The target was a bacterial DUF3761 domain-containing protein.

Target sequence: MSVAAQTPAAQPVAKQGACPSGYHSSGNYCTPSSANARFALPHVGSCPSGYHTSGAYCLASSGGAKAAIVKSGSCPSGYHTSGAYCLRN

Starting nanobody, numbered sequentially along the chain: QVQLVESGGGSVQAGGSLRLSCAASGSTSSIVNEGWYRQAPGKQRELVAAIDSDGDTGYADFVKGRFTISRDNAKNTVYLQMNSLKPEDTAVYYCKADAPSRYNPYRFYDYWGQGTQVTVSS

Structure prediction before any mutation:
């Protein structure tokens, strides 16, 4: 029995200016460097449900952000379209 | 695409040391971030330490000063040196690597090892 989609662990995000809180710059990416780093997406449209705008990024809000990716073509299996993003079902 | 194998776990008395290893294979040149996480029974998995492709490191507050993350690029292996171990460090330790998608430059895949048990007795 699978666990319902949980907020994913912080992972690198494409750098778009200053990095989000808890990340630091590494080449073309912001990489998580603190336990306080929240999962982040580039801000390329309205942030998906469960995320909030913070600078050039959408950051997972407390309380239930599901995994999301920037949409590039069709969303992968297990995701649905949410504006400029694919959001985990 | 990336496989991770942890080793070096085991049982140790409080105050002891262990060194965990995470050997990566496959498309390892694409990895941009690696880290160690731990999960004790009934608790959520939590970050312990991270190291990026530039060699910059970060640590959770609870491990600062006791653990050191390092990487040997020639062996594609990341280490966690754990000193001054305490019973509360008892957990399964997981290695994680992050690499970008070939097909969507904004998407990252995370890869996880199977975990290695660390048990610290008083």
């Amino acid at each position: 029995m699978s666990v319902a989609a949980q907020t994913p662990a912080a992972q690198p995000v494409a750098k778009q200016g200053a990095c989000p809180s808890g990340y630091h710059s590494s080449g073309n990416y912001c990489t998580p460097s603190s336990a306080n780093a929240r999962f982040a997406l580039p801000h390329v449209g309205s942030c998906p449900s469960g995320y909030h705008t913070s600078g050039a990024y959408c950051l997972a809000s407390s309380g239930g952000a599901k995994a999301a990716i920037v949409k590039s073509g069709s969303c992968p299996s297990g995701y649905h379209t949410s504006g400029a993003y694919c959001l985990r079902n | 695409q990336v496989q991770l194998v942890e080793s070096g776990g085991g049982s140790v008395q409080a105050g002891g040391s262990l060194r965990l290893s995470c050997a990566a294979s496959g498309s390892t040149s694409s990895i941009v971030n690696e880290g160690w996480y731990r999960q004790a029974p009934g608790k959520q998995r939590e970050l312990v330490a991270a190291i990026d492709s530039d060699g910059d490191t970060g640590y959770a507050d609870f491990v600062k000063g006791r653990f050191t993350i390092s990487r040997d690029n020639a062996k594609n292996t990341v280490y966690l040196q754990m000193n001054s171990l305490k019973p509360e460090d008892t957990a399964v330790y997981y290695c994680k690597a992050d690499a970008p998608s070939r097909y969507n430059p904004y998407r990252f895949y995370d890869y996880w090892g199977q975990g290695t048990q660390v048990t610290v007795s008083s």

All structures and outcomes described here were computational predictions, and binding was never measured.

The first mutant combined N33L, D54Y, D98Q and P100A. In the starting binder, Asn33 lay against target Pro12 and Thr31, Asp54 hydrogen-bonded to Ser26, Asp98 met Gln11 and Pro12, and Pro100 grazed Tyr29. The set was predicted to be deleterious. No reliable binding pose emerged, so no single replacement could be blamed.

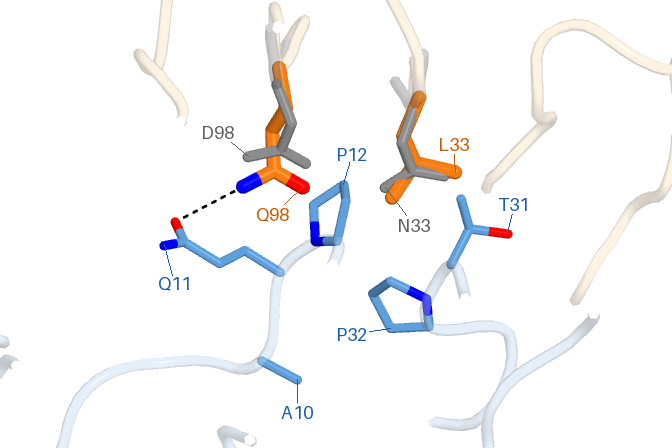
D98Q and N33L near target Gln11, Pro12 and Thr31, with old side chains in gray, new ones in orange and target residues in blue. These views use one predicted model apiece and draw its polar contacts as dashes; the text goes by what most predictions agree on, which may be fewer bonds.

D52S, D56K, Y103F and F108Y came next. Binder Asp52 had hydrogen-bonded to target His24 and Thr31, and Asp56 to His24, while Tyr103 skimmed Ser72 and Phe108 covered Gln11, Pro12 and Tyr29. This mutant ranked lower than the start. Its placement was uncertain, although disturbing both hydrogen bonds to His24 may have contributed.

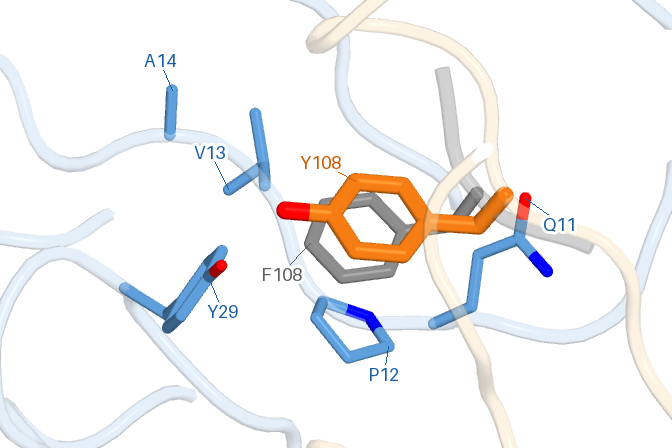
F108Y beside target Gln11, Pro12 and Tyr29.

D56L, D98E, R107H and F108R altered the binder's contacts with target His24 (Asp56), Ile69 (Arg107), Gln11 and Pro12 (Asp98 and Phe108), and Tyr29 (Phe108). Predicted affinity fell sharply. No dependable pose was available, but a charged arginine might have been a poor partner for the rings of Pro12 and Tyr29.

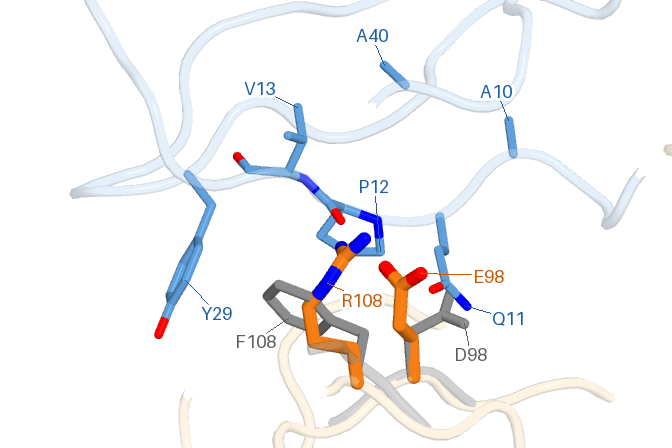
F108R and D98E, overlaid on the earlier pose, near target Gln11, Pro12 and Tyr29.

Another mutant carried N33D, G58N, Y103G and R107E. Binder Asn33 had touched target Pro12 and Thr31, and Arg107 had touched Ile69, whereas Gly58 and Tyr103 only brushed Ser33 and Ser72, respectively. The combination was expected to reduce affinity. The complex could not be modelled with confidence, leaving the cause open.

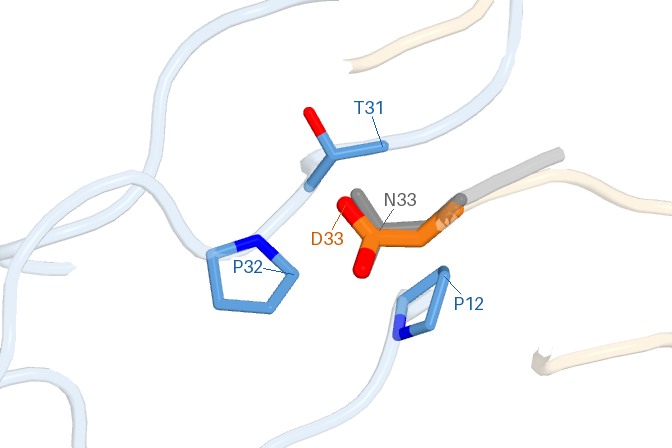
N33D, overlaid on the earlier pose, near target Pro12, Thr31 and Pro32.

N33Q alone lengthened the binder amide that rested on target Pro12 and Thr31. It was predicted to be neutral, and the starting design remained the running best. Gln33 kept Pro12 but not Thr31. Binder Lys96 also lost its hydrogen bond to the target Ala10 backbone, and Phe108 its contact with Gln11, suggesting that these interactions were dispensable here.

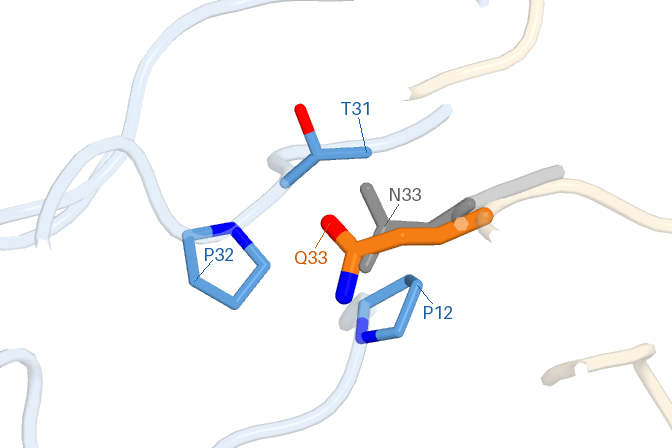
N33Q beside target Pro12, Thr31 and Pro32.

G58L added a side chain in CDR2, where the binder's glycine had scarcely reached target Ser33. The modelled interface improved, and this mutant became the running best. Leu58 lay along target Pro32, Ser33, Ser34 and Ala35, while binder Pro100 and Tyr106 gained packing against Tyr29 and Val44, respectively. A medium-sized aliphatic group probably filled space that glycine had left empty.

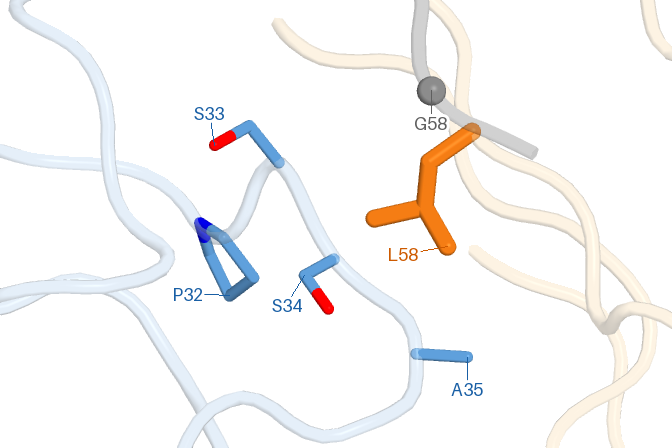
G58L beside target Pro32, Ser33, Ser34 and Ala35.

On that background, D56K, Y106L, R107S and F108I were introduced together. Binder Asp56 had hydrogen-bonded to target His24. In CDR3, Tyr106 had contacted target Ala14, Pro42, Val44 and Val70, Arg107 had met Ile69, and Phe108 had covered Gln11, Pro12, Val13 and Tyr29. Predicted affinity rose, and all four replacements were carried forward.

Lys56 now packed against target His24, Leu106 against Pro42 and Val70, and Ile108 against Pro12, Val13 and Tyr29, while Ser107 hydrogen-bonded to the Val70 backbone. Binder Tyr109 took up target Ile69, Gln44 reached Gln6, and Lys96 replaced Asp98 as a hydrogen-bond partner of Gln11. Smaller side chains may have let CDR3 settle better while preserving its nonpolar contacts, but their individual contributions were not separated.

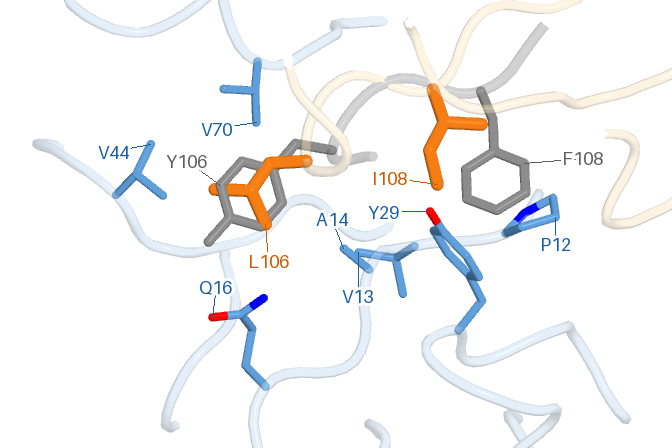
F108I and Y106L near target Pro12, Val13, Tyr29 and Val70.

L58G then removed the binder side chain lying on target Pro32 and Ser34. The reversion ranked far lower than the running best. Gly58 made no stable contact, and the interface shifted elsewhere: binder Asp52 exchanged its hydrogen bond to target Thr31 for one to Ser26, and Ile108 lost its packing on Pro12. Leucine therefore appeared to help seat the wider interface.

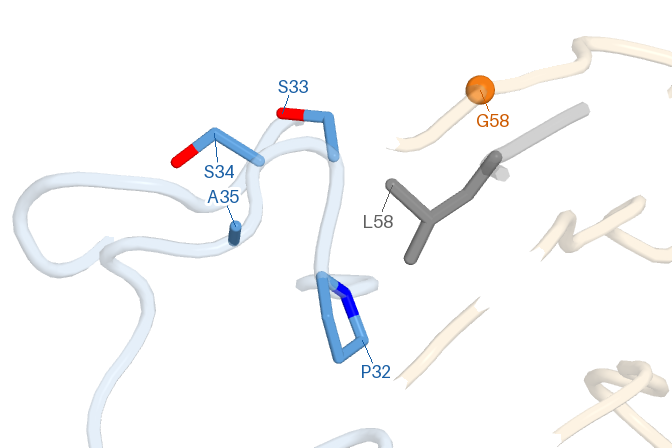
L58G beside target Pro32, Ser33 and Ser34.

D52G, D54W, D98V and I108Y were tested as a group. Binder Asp52 and Asp54 had supplied hydrogen bonds to target His24, Thr31 and Ser26, Asp98 had touched Pro12, and Ile108 had contacted Pro12, Val13 and Tyr29. The group was predicted to be strongly deleterious. No trustworthy pose was obtained, though removing both CDR2 carboxylates from their polar partners was a plausible cause.

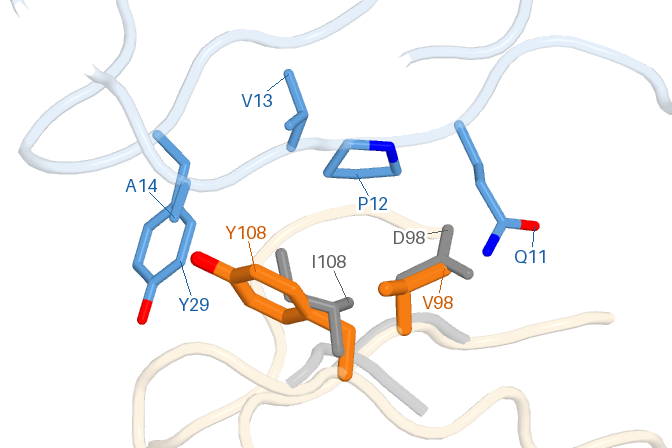
I108Y and D98V, overlaid on the earlier pose, near target Pro12, Val13 and Tyr29.

Y103H exchanged a binder ring that only skirted target Ser72. Predicted affinity was essentially unchanged, and the replacement was not kept. His103 made the same marginal contact, consistent with a position at the rim of the interface.

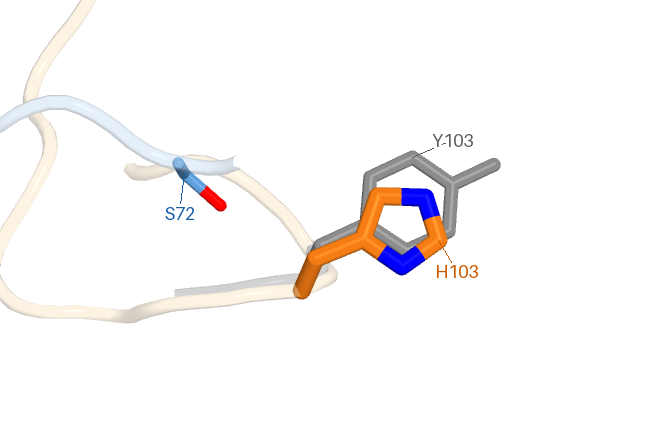
Y103H beside target Ser72.

D52K, D98N, P100I and L106D changed the binder residues that hydrogen-bonded to target His24 and Thr31 (Asp52) and rested on Pro12 (Asp98), Tyr29 (Pro100), and Pro42 and Val70 (Leu106). Together they were expected to reduce affinity greatly. The binding mode was unresolved. Reversing the charge at position 52 or placing a carboxylate against nonpolar Pro42 and Val70 could each have been costly.

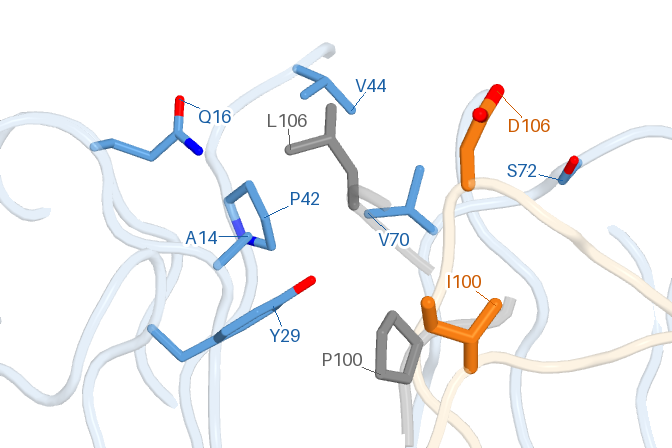
L106D and P100I, overlaid on the earlier pose, near target Tyr29, Pro42 and Val70.

The next mutant contained N33M, L58R, L106Y and D110F. Binder Asn33 had touched target Pro12, Leu58 had met Pro32 and Ser34, and Leu106 had met Pro42 and Val70, while Asp110 grazed Gln11 and Tyr79. The modelled interface deteriorated markedly.

Met33 added target Thr31 and Pro32, Arg58 lay on Pro32 and Ser33, and Phe110 packed against Gln11. Tyr106 added Ala14, Val44 and a hydrogen bond to Gln16. These gains did not explain the result, which may instead have reflected the removal of Leu58 or the lost hydrogen bonds from binder Asp54 and Lys96 to target Ser26 and Gln11.

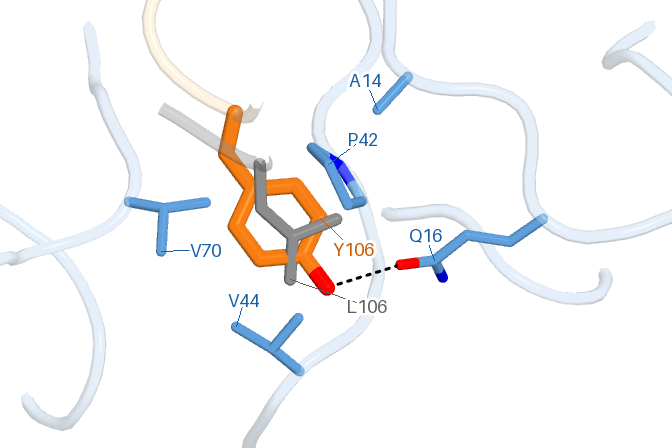
L106Y among target Ala14, Gln16, Pro42, Val44 and Val70.

P100D, N104D, L106A and Y109D all fell within CDR3, where Pro100 had contacted target Tyr29, Asn104 had met Ser72, Leu106 had covered Pro42 and Val70, and Tyr109 had rested on Ile69. Predicted affinity fell steeply, and no convincing pose was found. Three added carboxylates and a shortened leucine probably suited this largely nonpolar surface poorly.

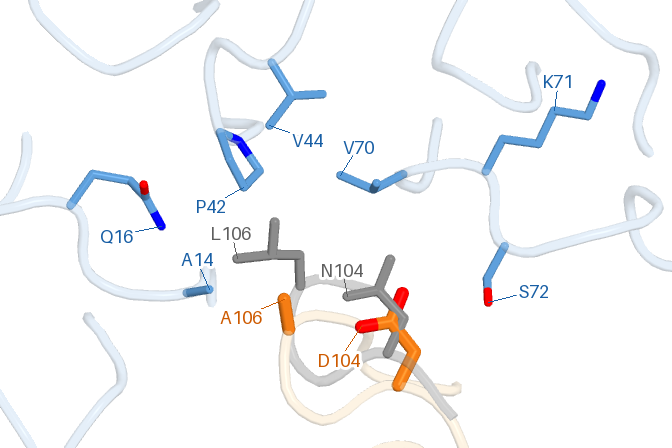
L106A and N104D, overlaid on the earlier pose, near target Pro42, Val70 and Ser72.

P105Y, L106Y, S107A and I108V rewrote a continuous stretch of the binder. Pro105 had brushed target Ala14 and Tyr29, Leu106 had met Pro42 and Val70, Ser107 had bonded to the Val70 backbone, and Ile108 had covered Pro12, Val13 and Tyr29. The mutant ranked lower.

Tyr105 formed hydrogen bonds with target Asn28 and Tyr29, and Tyr106 added Ala14. However, Ala107 lost the bond to Val70, and Val108 gave up Pro12 and Val13 while its backbone bonded to Gln11. These losses, with that of the bond between binder Asp52 and target Thr31, may have outweighed the gains.

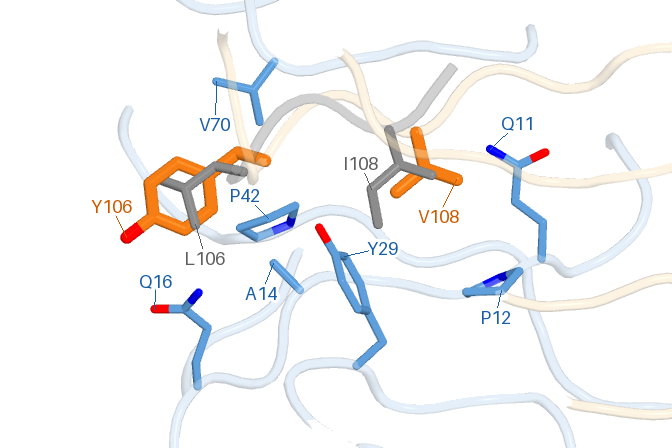
L106Y and I108V near target Pro12, Ala14, Tyr29, Pro42 and Val70.

I108M changed only the binder residue over target Pro12, Val13 and Tyr29. It was predicted to be beneficial and entered the running best. Met108 contacted Gln11, Pro12 and Tyr29, and the backbone of binder Pro105 gained a hydrogen bond to Tyr29, although Gln44 lost target Gln6 and Lys96 lost its bond to Gln11. The flexible, unbranched side chain may have fitted this surface more closely than isoleucine.

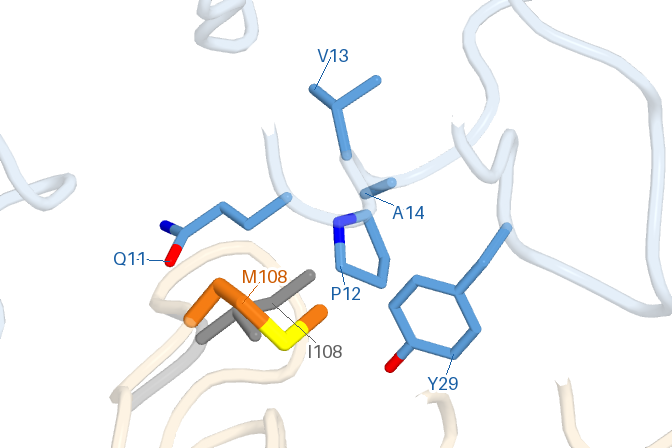
I108M beside target Gln11, Pro12, Val13 and Tyr29.

L58W enlarged the binder residue lying along target Pro32, Ser33 and Ser34. A large fall in predicted affinity followed, so leucine was retained. Trp58 touched only Ser33, binder Leu47 and Asp52 lost packing against target Ala35 and Thr31, and Pro105 lost its bond to Tyr29. The indole was probably too bulky for the space that leucine occupied.

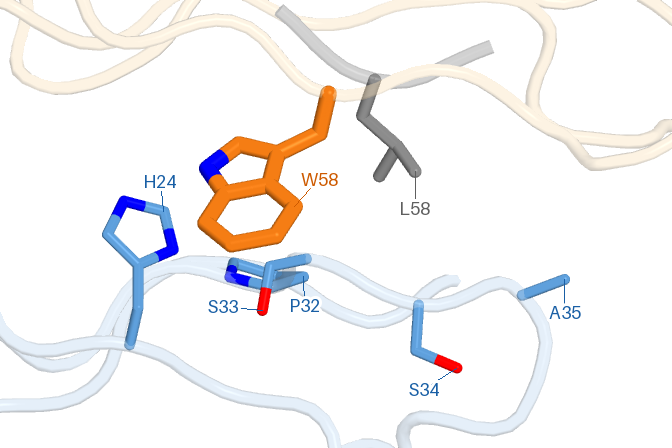
L58W beside target Pro32, Ser33, Ser34 and Ala35.

The best design overall carried D56K, G58L, Y106L, R107S and F108M. It ranked far higher than the start, and its interface was predicted with confidence.

Final sequence: QVQLVESGGGSVQAGGSLRLSCAASGSTSSIVNEGWYRQAPGKQRELVAAIDSDGKTLYADFVKGRFTISRDNAKNTVYLQMNSLKPEDTAVYYCKADAPSRYNPLSMYDYWGQGTQVTVSS

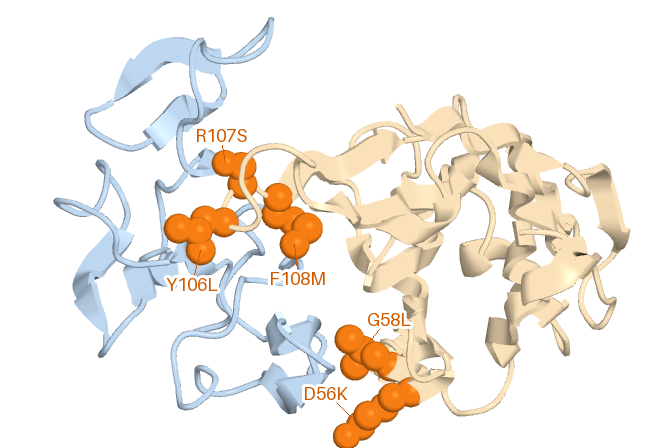
The final complex, with the target in pale blue, the binder in pale orange and side chains that differ from the start as orange spheres.

For this target, the predictions most clearly favored a medium-sized aliphatic residue, leucine, at binder position 58 against target Pro32 to Ser34, and flexible methionine at 108 against Gln11, Pro12 and Tyr29. Leu106 on target Pro42 and Val70, Ser107 bonded to the Val70 backbone, and Lys56 on His24 were favored only as part of a group. Combined replacements also suggested keeping binder Asp52 and Asp54 as hydrogen-bond partners for target His24 and Ser26, whereas positions 33 and 103 each tolerated a conservative change. The predictions disfavored glycine or tryptophan at 58 and, less directly, new charges at binder positions 100, 106, 108 and 109, where CDR3 met the target's nonpolar surface.